The target is a RelE/ParE family toxin from Actinomycetota, the toxin half of a bacterial toxin–antitoxin pair, and the chain shown may be one domain of it. The binder is an 80-residue miniprotein.

Target sequence: MTQELRVHSDARREFNDAIDYYERESPGLGLLFTDEVDAGFARIRKHPGAAPQVAKDVRKLVLAKFPYNLIYETREDSLRILAVAHQRKRPYYWRGRR

Starting binder sequence: DELTLTKSPFYHVRFPSPNSSEAKRFRKGLRKLFPNAKFRDDGTIEYDPSEAKKPSKLSNLSRAERDALFVLLLQKLLSQ

Here is the predicted structure of the unmutated complex.
Amino acid sequence: MTQELRVHSDARREFNDAIDYYERESPGLGLLFTDEVDAGFARIRKHPGAAPQVAKDVRKLVLAKFPYNLIYETREDSLRILAVAHQRKRPYYWRGRR
Amino acid sequence: DELTLTKSPFYHVRFPSPNSSEAKRFRKGLRKLFPNAKFRDDGTIEYDPSEAKKPSKLSNLSRAERDALFVLLLQKLLSQ
Repeated sequence: MTQELRVHSDARREFNDAIDYYERESPGLGLLFTDEVDAGFARIRKHPGAAPQVAKDVRKLVLAKFPYNLIYETREDSLRILAVAHQRKRPYYWRGRR
Repeated sequence: DELTLTKSPFYHVRFPSPNSSEAKRFRKGLRKLFPNAKFRDDGTIEYDPSEAKKPSKLSNLSRAERDALFVLLLQKLLSQ
């Protein structure tokens, strides 16, 4: 059970930047992006160990409908959101957020 | 630099620099989505996800309000 959740400020910024981008592309796309992130969090909650590891204790969940990954770190009773990462970003650019 | 979310037994979120202008904007956004949120002097905010005002449009939300939306999505990771 996750008892503590931490969210890096850069992950918050990336979430907001993605919404800004999609709303400029077409009104309503930002809400669809939000729905997809919500579904991604639901998958993480249900199976926190299912997404592949990309570093020690760090996993990457690929979103189905948008070119973004959710980067998260798991500990015994805690979870940490490191990035809402566009897939064209360099691999491991979030490494300094750990 | 990190928001911390917990449930013990109520839902809490903590912004790391409570007196910053960013924290003040975050609190304004959080209040719009969670009108009954309780703000403590130590920067801890107690909220009830069941009282959330779900937005119908994102064009009416500031970035701070979208941070609060992100909290609404994230808190589900704490629910069991």

The site combines a strand, E4 to R6 and V7, with nearby helices. Its greasy patch includes L5, V7, F15, I19, L31 and F41. Around that patch sit acidic residues (D17, D20, E23, D38) and basic ones (R6, R12, R45, R80). The starting binder pairs its first strand with the target's strand, backbone to backbone, and lays its second helix, which includes R63 to L78, over the greasy patch. L58, in the loop before that helix, reaches I19, E23, G30 and L31.

The structures here are computed, and so is every verdict on binding; nothing was measured. Each design is compared with the reference, the best design so far, which at first is the starting binder.

Design 1: S56A, L58R and K76L

Three mutations go in together. In the reference, S56 only grazes the target's L31, L58 packs against I19, E23, G30 and L31, and K76 forms a salt bridge with D38.

By the model's reckoning, this variant is a far weaker binder than the reference, which stays in place. R58 keeps only a marginal contact with L31, A56 has none, and L76 trades the salt bridge for packing and a backbone H-bond to R45. A likely contributor is the charged arginine, a poor substitute for a greasy side chain beside I19 and L31, though the three changes are not separated.

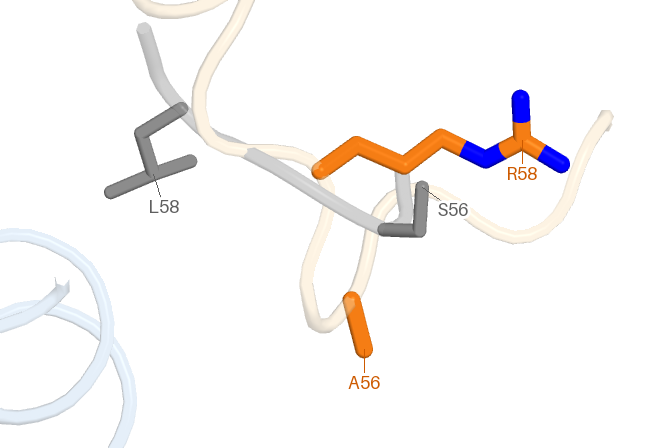
S56A and L58R in close-up, with old side chains gray, new ones orange and the target blue, though no target residue lies close enough to be drawn. Here and below, any dashes link polar atoms that lie close in one sampled model; the description keeps to bonds found in a majority of the models.

Design 2: L5N

The binder's L5 sits in the first strand, where it packs against the target's own L5 and pairs with it backbone to backbone.

Applied to the reference, L5N is predicted to disfavor binding strongly, so the reference is unchanged. The model finds no trustworthy placement for the variant, which leaves no new contacts to read. Asparagine is polar and probably a poor match for the target's leucine.

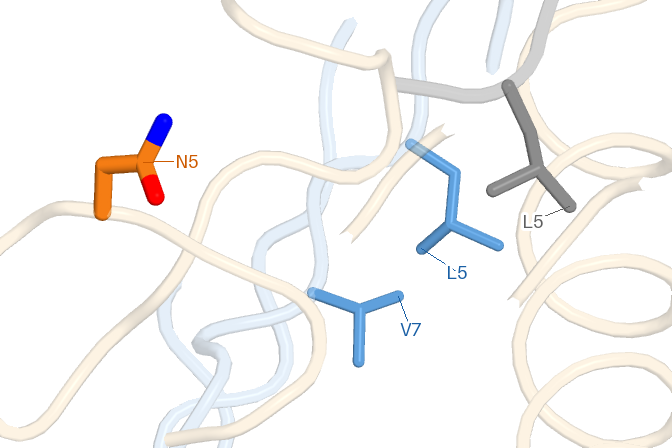
L5N, laid onto the earlier design's pose, beside the target's L5 and V7.

Design 3: F15M, R63K and R66N

The binder's F15 packs against the target's R12. On the second helix, R63 touches N16 and D17 and forms salt bridges with D17 and D20, while R66 packs on I19 and forms a salt bridge with D20.

Predicted change in binding for the F15M, R63K and R66N variant: a decrease. The reference is kept. All three new side chains make only slight contact: M15 with R12, K63 with N16, and N66 with F15, N16, I19 and D20. The loss of charge pairing with D17 and D20 probably matters, but the group cannot say which mutation costs most.

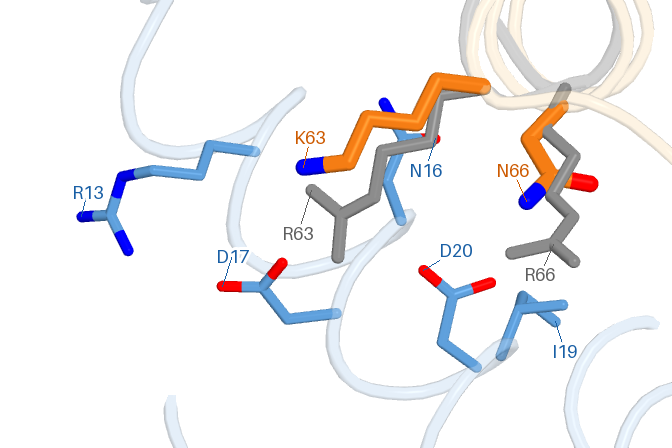
R63K and R66N near the target's R13, N16, D17, I19 and D20.

Design 4: L69I

L69 lies on the second helix and just reaches the target's T34.

The modelled consequence of L69I for complex formation with the target is a loss, and the reference carries on. I69 has no steady contact with the target. Elsewhere, E2 loses its salt bridge with R6, though it still packs there, and T4 no longer packs on R6. So small a contact at position 69 hardly explains the result by itself.

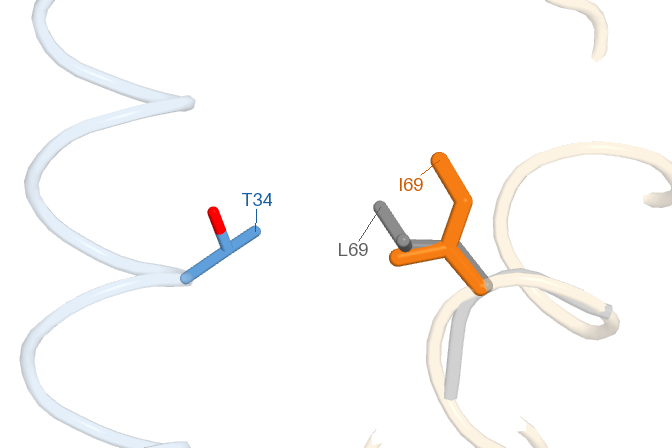
L69I near the target's T34.

Design 5: L78E

L78, near the end of the second helix, packs against the target's T2 and E4.

L78E in the binder is predicted to weaken binding to the target, and by a wide margin, so the reference stands. The new side chain has no reliable modelled position. Glutamate would bring a negative charge towards the target's E4, which is also negative, and repulsion is a plausible reason for the drop.

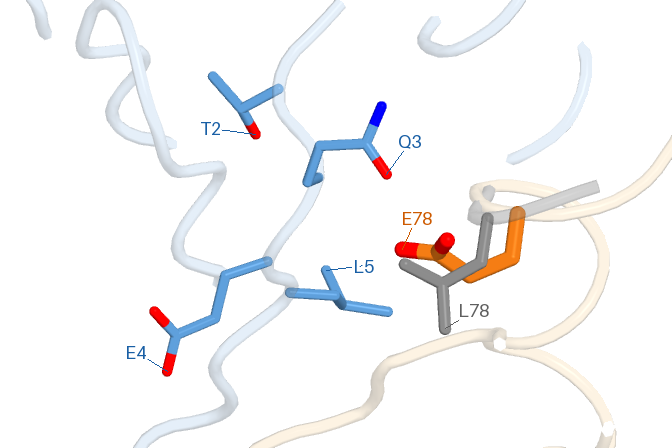
L78E near the target's T2, Q3, E4 and L5.

Design 6: E2R

E2 sits at the start of the binder, forming salt bridges with the target's R6 and R80 and packing on V7, H8 and R80.

Should the binder carry E2R, its affinity for the target is expected to fall a long way. The reference is retained. R2 packs on H8 and its side chain H-bonds to the backbone of R97, but it also sits close to R80. Swapping attraction for repulsion between like charges is the likely cost.

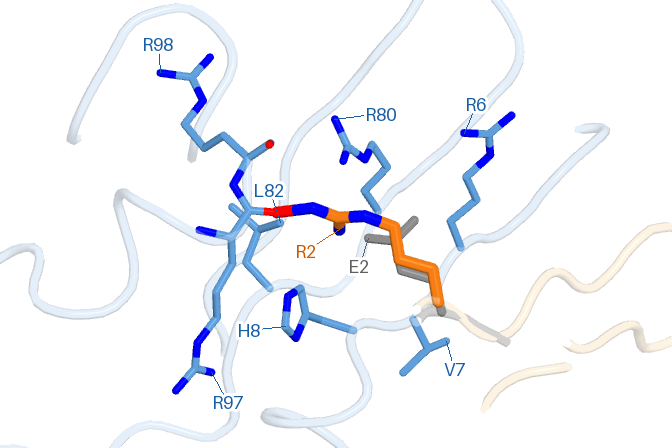
E2R among the target's R6, V7, H8, R80, L82, R97 and R98.

Design 7: L3I

L3, in the first strand, packs on the target's R12 and pairs with V7 through the backbone.

By the model's reckoning, the L3I variant is a weaker binder than the reference, which does not change. I3 keeps both contacts. Nearby, D1 gives up its backbone H-bonds with S9 for one to R12, and L58 loses its packing on I19, while K54 gains a salt bridge with D35. The contacts at position 3 do not explain the result.

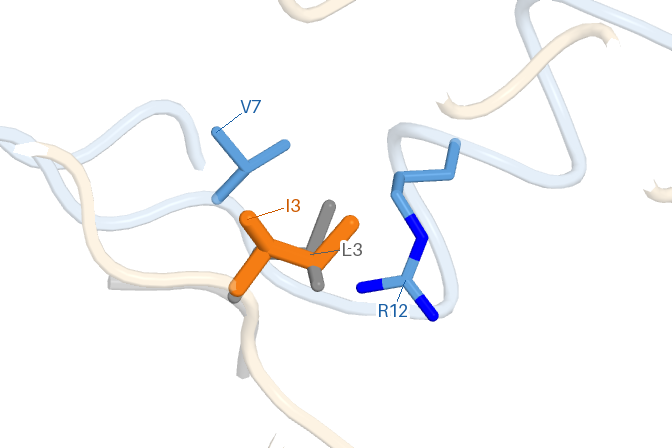
L3I beside the target's V7 and R12.

Design 8: T44A

T44 is in the binder's fourth strand and has no steady contact with the target.

Applied to the reference, T44A is predicted to favor binding, and it becomes the new reference. A44 does not touch the target either. Elsewhere, E2 now packs on R6, D67 packs on R12 and K54 forms a salt bridge with D35, while D1 loses its H-bonds with S9 and R63 its packing on D17. This mixed set of shifts gives no clear cause.

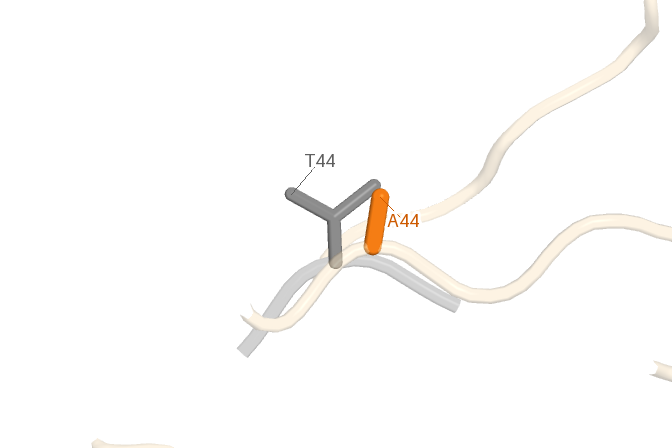
T44A, with no target residue close enough to be drawn.

Design 9: L73E, K76L and L77K

These three mutations share the second helix. In the T44A reference, L73 packs on the target's F15, T34, V37, D38 and F41, and L77 on L5 and R45. K76 forms a salt bridge with D38 and a backbone H-bond to R45.

Predicted change in binding for the L73E, K76L and L77K variant: a large decrease. The T44A reference remains. None of the three new side chains can be placed with confidence. Putting charges at two greasy positions is probably damaging, with E73 facing D38 and K77 facing R45, but the mutations are not tested apart.

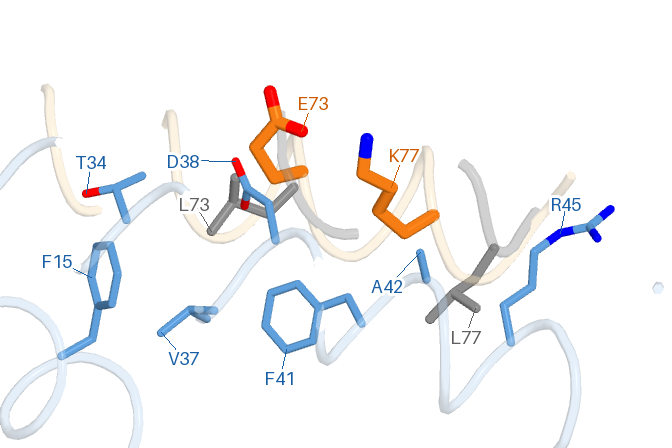
L73E and L77K near the target's F15, T34, V37, D38, F41, A42 and R45.

Design 10: R66N, L73I and L77I

R66 packs on I19 and pairs with D20. L73 and L77 keep the greasy contacts just described.

The modelled consequence for complex formation with the target is no real difference, and the reference is not replaced. N66 makes only weak contacts, without the salt bridge. I73 still packs on F15, V37, D38 and F41, while I77 packs on T2, L5, F41 and L79. Both isoleucines stay greasy, which may help offset the lost charge at 66, though the group does not prove it.

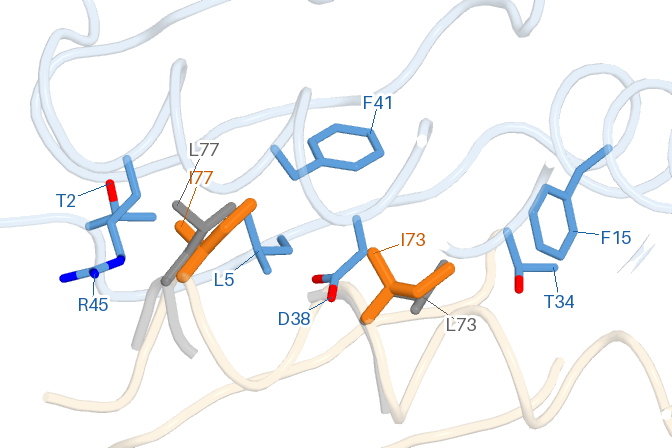
L73I and L77I around the target's T2, L5, F15, T34, D38, F41 and R45.

Design 11: L3I, P16A and L77I

L3 packs on V7 and R12 and pairs with V7 through the backbone. P16, in a loop, lightly touches R12, and L77 packs on L5 and R45.

This triple change in the binder is predicted to weaken binding to the target severely, so the T44A reference holds. I3 keeps its backbone pairing and R12 but no longer packs on V7. A16 has no steady contact, and I77 shifts to L5, F41 and L79. The smaller greasy contact at position 3 may contribute, but the blame cannot be divided.

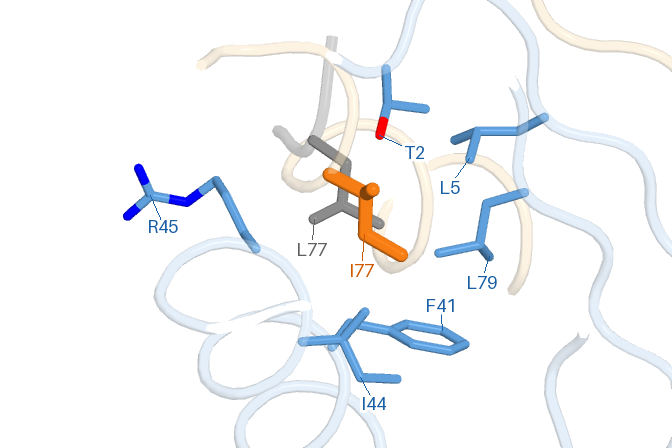
L77I near the target's T2, L5, F41, I44, R45 and L79.

Design 12: L58M

L58 packs on the target's E23, G30 and L31.

Should the binder carry L58M, its affinity for the target is expected to fall. The reference is unaltered. M58 reaches more of the target, adding I19 and T34, and D1 regains its backbone H-bonds with S9. Since the contacts mostly grow, they do not explain the decline.

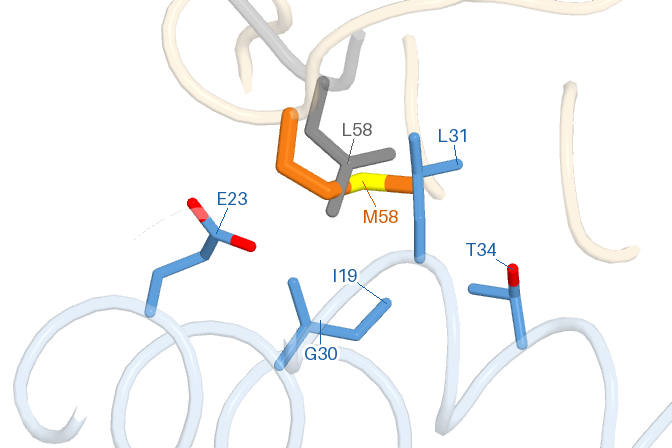
L58M among the target's I19, E23, G30, L31 and T34.

Design 13: E2D, T4Y and K76D

E2 packs on R6, V7, H8 and R80, with salt bridges to R6 and R80. T4 packs on E4 and R6. K76 pairs with D38 and has a backbone H-bond to R45.

By the model's reckoning, this variant is a stronger binder than the reference, and all three mutations are carried forward alongside T44A. D2 keeps the salt bridge with R80 but not the one with R6. Y4 still packs on E4 and R6 and adds an H-bond to E4, while D76 hardly meets R45. Tyrosine's larger, aromatic side chain with a polar end may help beside E4 and R6, but the gain belongs to the trio.

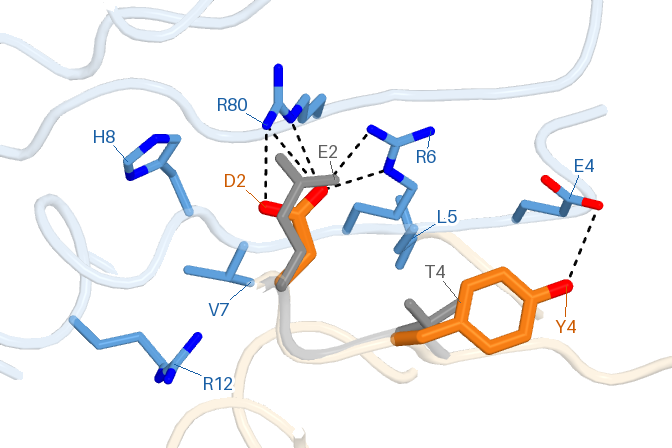
E2D and T4Y near the target's E4, L5, R6, V7, H8, R12 and R80.

Design 14: D2E, K57H and L77I

D2 packs on R6 and V7 and pairs with R80. K57 is a loop residue without steady contact, and L77 packs on L5, F41, I44 and R45.

Applied to the new reference, this combination is predicted to disfavor binding strongly, and it is not kept. E2 recovers its salt bridge with R6 and retains R80, H57 just touches L31, and I77 packs on T2, L5, F41 and L79. The contacts give no clear reason for so large a loss.

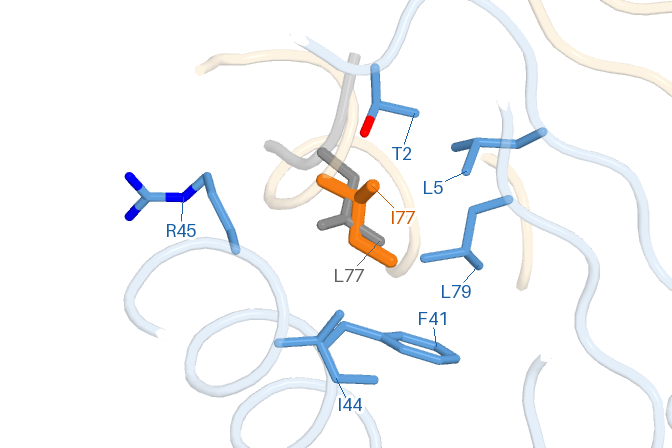
L77I near the target's T2, L5, F41, I44, R45 and L79.

Design 15: R66Y

R66 packs on I19 and forms a salt bridge with D20.

Predicted change in binding for R66Y: a large decrease. The reference is untouched. Y66 has no dependable modelled position. Tyrosine carries no positive charge to pair with D20, a likely part of the cost.

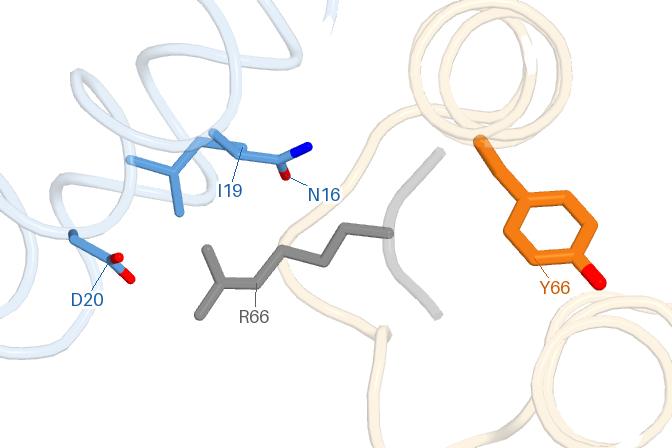
R66Y, laid onto the earlier design's pose, near the target's N16, I19 and D20.

Design 16: P18K, F26Y and L73I

P18 and F26 have no steady contact with the target. L73 packs on F15, D38 and F41.

The modelled consequence for complex formation with the target is a heavy loss, leaving the reference as it was. K18 stays clear of the target, Y26 brushes R12, and I73 gains packing on T34 and V37. Y4 loses its H-bond to E4 and R63 its packing on N16. Position 73 looks well packed, so the contacts there do not account for the drop.

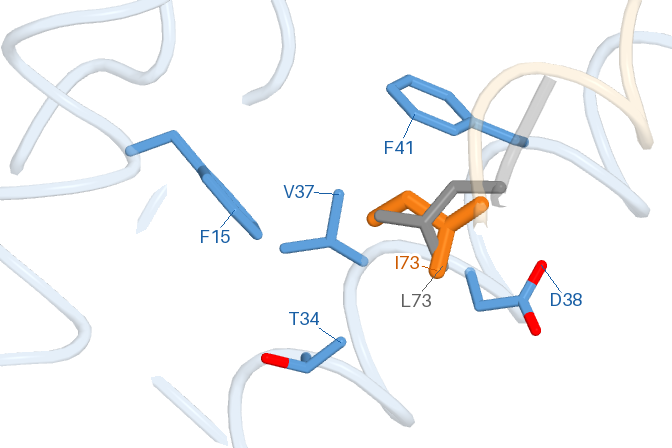
L73I among the target's F15, T34, V37, D38 and F41.

Design 17: R66N

R66 again packs on I19 and pairs with D20, and this time the asparagine is tried alone.

R66N in the binder is predicted to weaken binding to the target by a large margin. The reference persists. N66 has only faint contacts with F15, N16, I19 and D20, and Y4 loses its H-bond to E4. Losing the positive charge opposite D20 is a plausible reason, although design 10 lost it without a net penalty in another background.

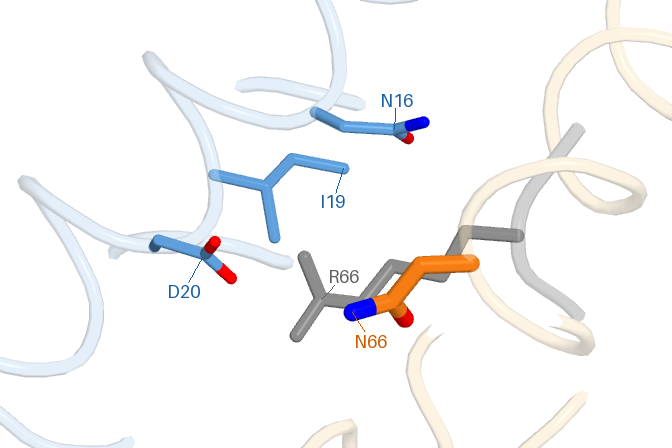
R66N near the target's N16, I19 and D20.

Design 18: L77I

L77 packs on L5, F41, I44 and R45, and here its isoleucine swap is isolated.

Should the binder carry L77I, its affinity for the target is expected to hold about steady, so the reference is kept. I77 packs on T2, L5 and F41, giving up I44 and R45. One greasy side chain replaces another of equal size, which probably explains the small effect.

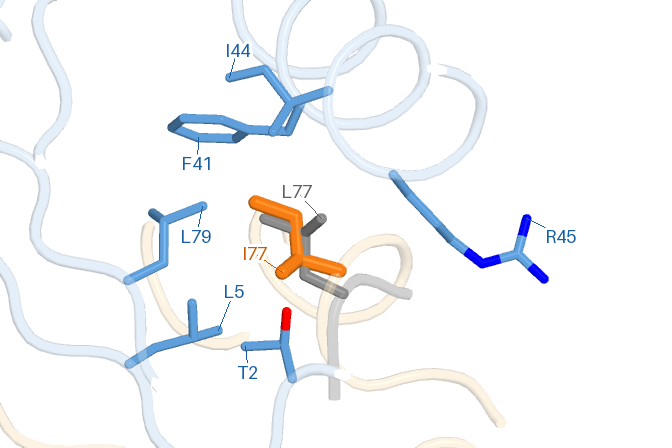
L77I near the target's T2, L5, F41, I44, R45 and L79.

The best design overall is the one reached at design 13, carrying E2D, T4Y, T44A and K76D. It is predicted to bind better than the starting binder.

Final binder sequence: DDLYLTKSPFYHVRFPSPNSSEAKRFRKGLRKLFPNAKFRDDGAIEYDPSEAKKPSKLSNLSRAERDALFVLLLQDLLSQ

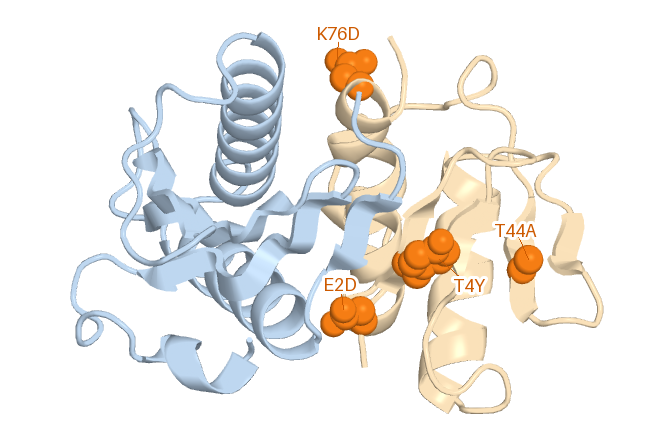
The whole final complex, with the target pale blue, the binder pale orange and the side chains that differ from the start shown as orange spheres.

What this target wants from a binder

The predictions favor a first strand that pairs with the target's strand and carries leucine at positions 3 and 5. Isoleucine at 3 is disfavored alone and in company, and asparagine at 5 is strongly disfavored. Position 2 faces R6 and R80 and suits an acid; arginine there is a poor choice. Aspartate at 2 and tyrosine at 4 arrive in a winning group, so their separate worth is unproven.

On the second helix, the predictions favor positive charge facing D17 and D20. The case is strongest for arginine at 66, with design 10 as a caution, while lysine at 63 was tried only in a group. D67, which pairs with R12, and F70, which packs in the greasy patch, were never varied. Position 77 accepts leucine or isoleucine. Position 73 appears to want a greasy side chain, but was never tested alone. Leucine is favored at 69 and over methionine at 58, for reasons the contacts leave open.

The clearest things to avoid are a negative charge at 78, near E4, and a positive one at 2, near R80. Charges at 58, 73 and 77 also look unwise, though they were tried only in groups. Position 76 gives no firm rule: leucine appears in two losing groups and aspartate in a winning one, so the original lysine does not seem essential. T44A is a reminder that a residue away from the interface can shift the prediction too.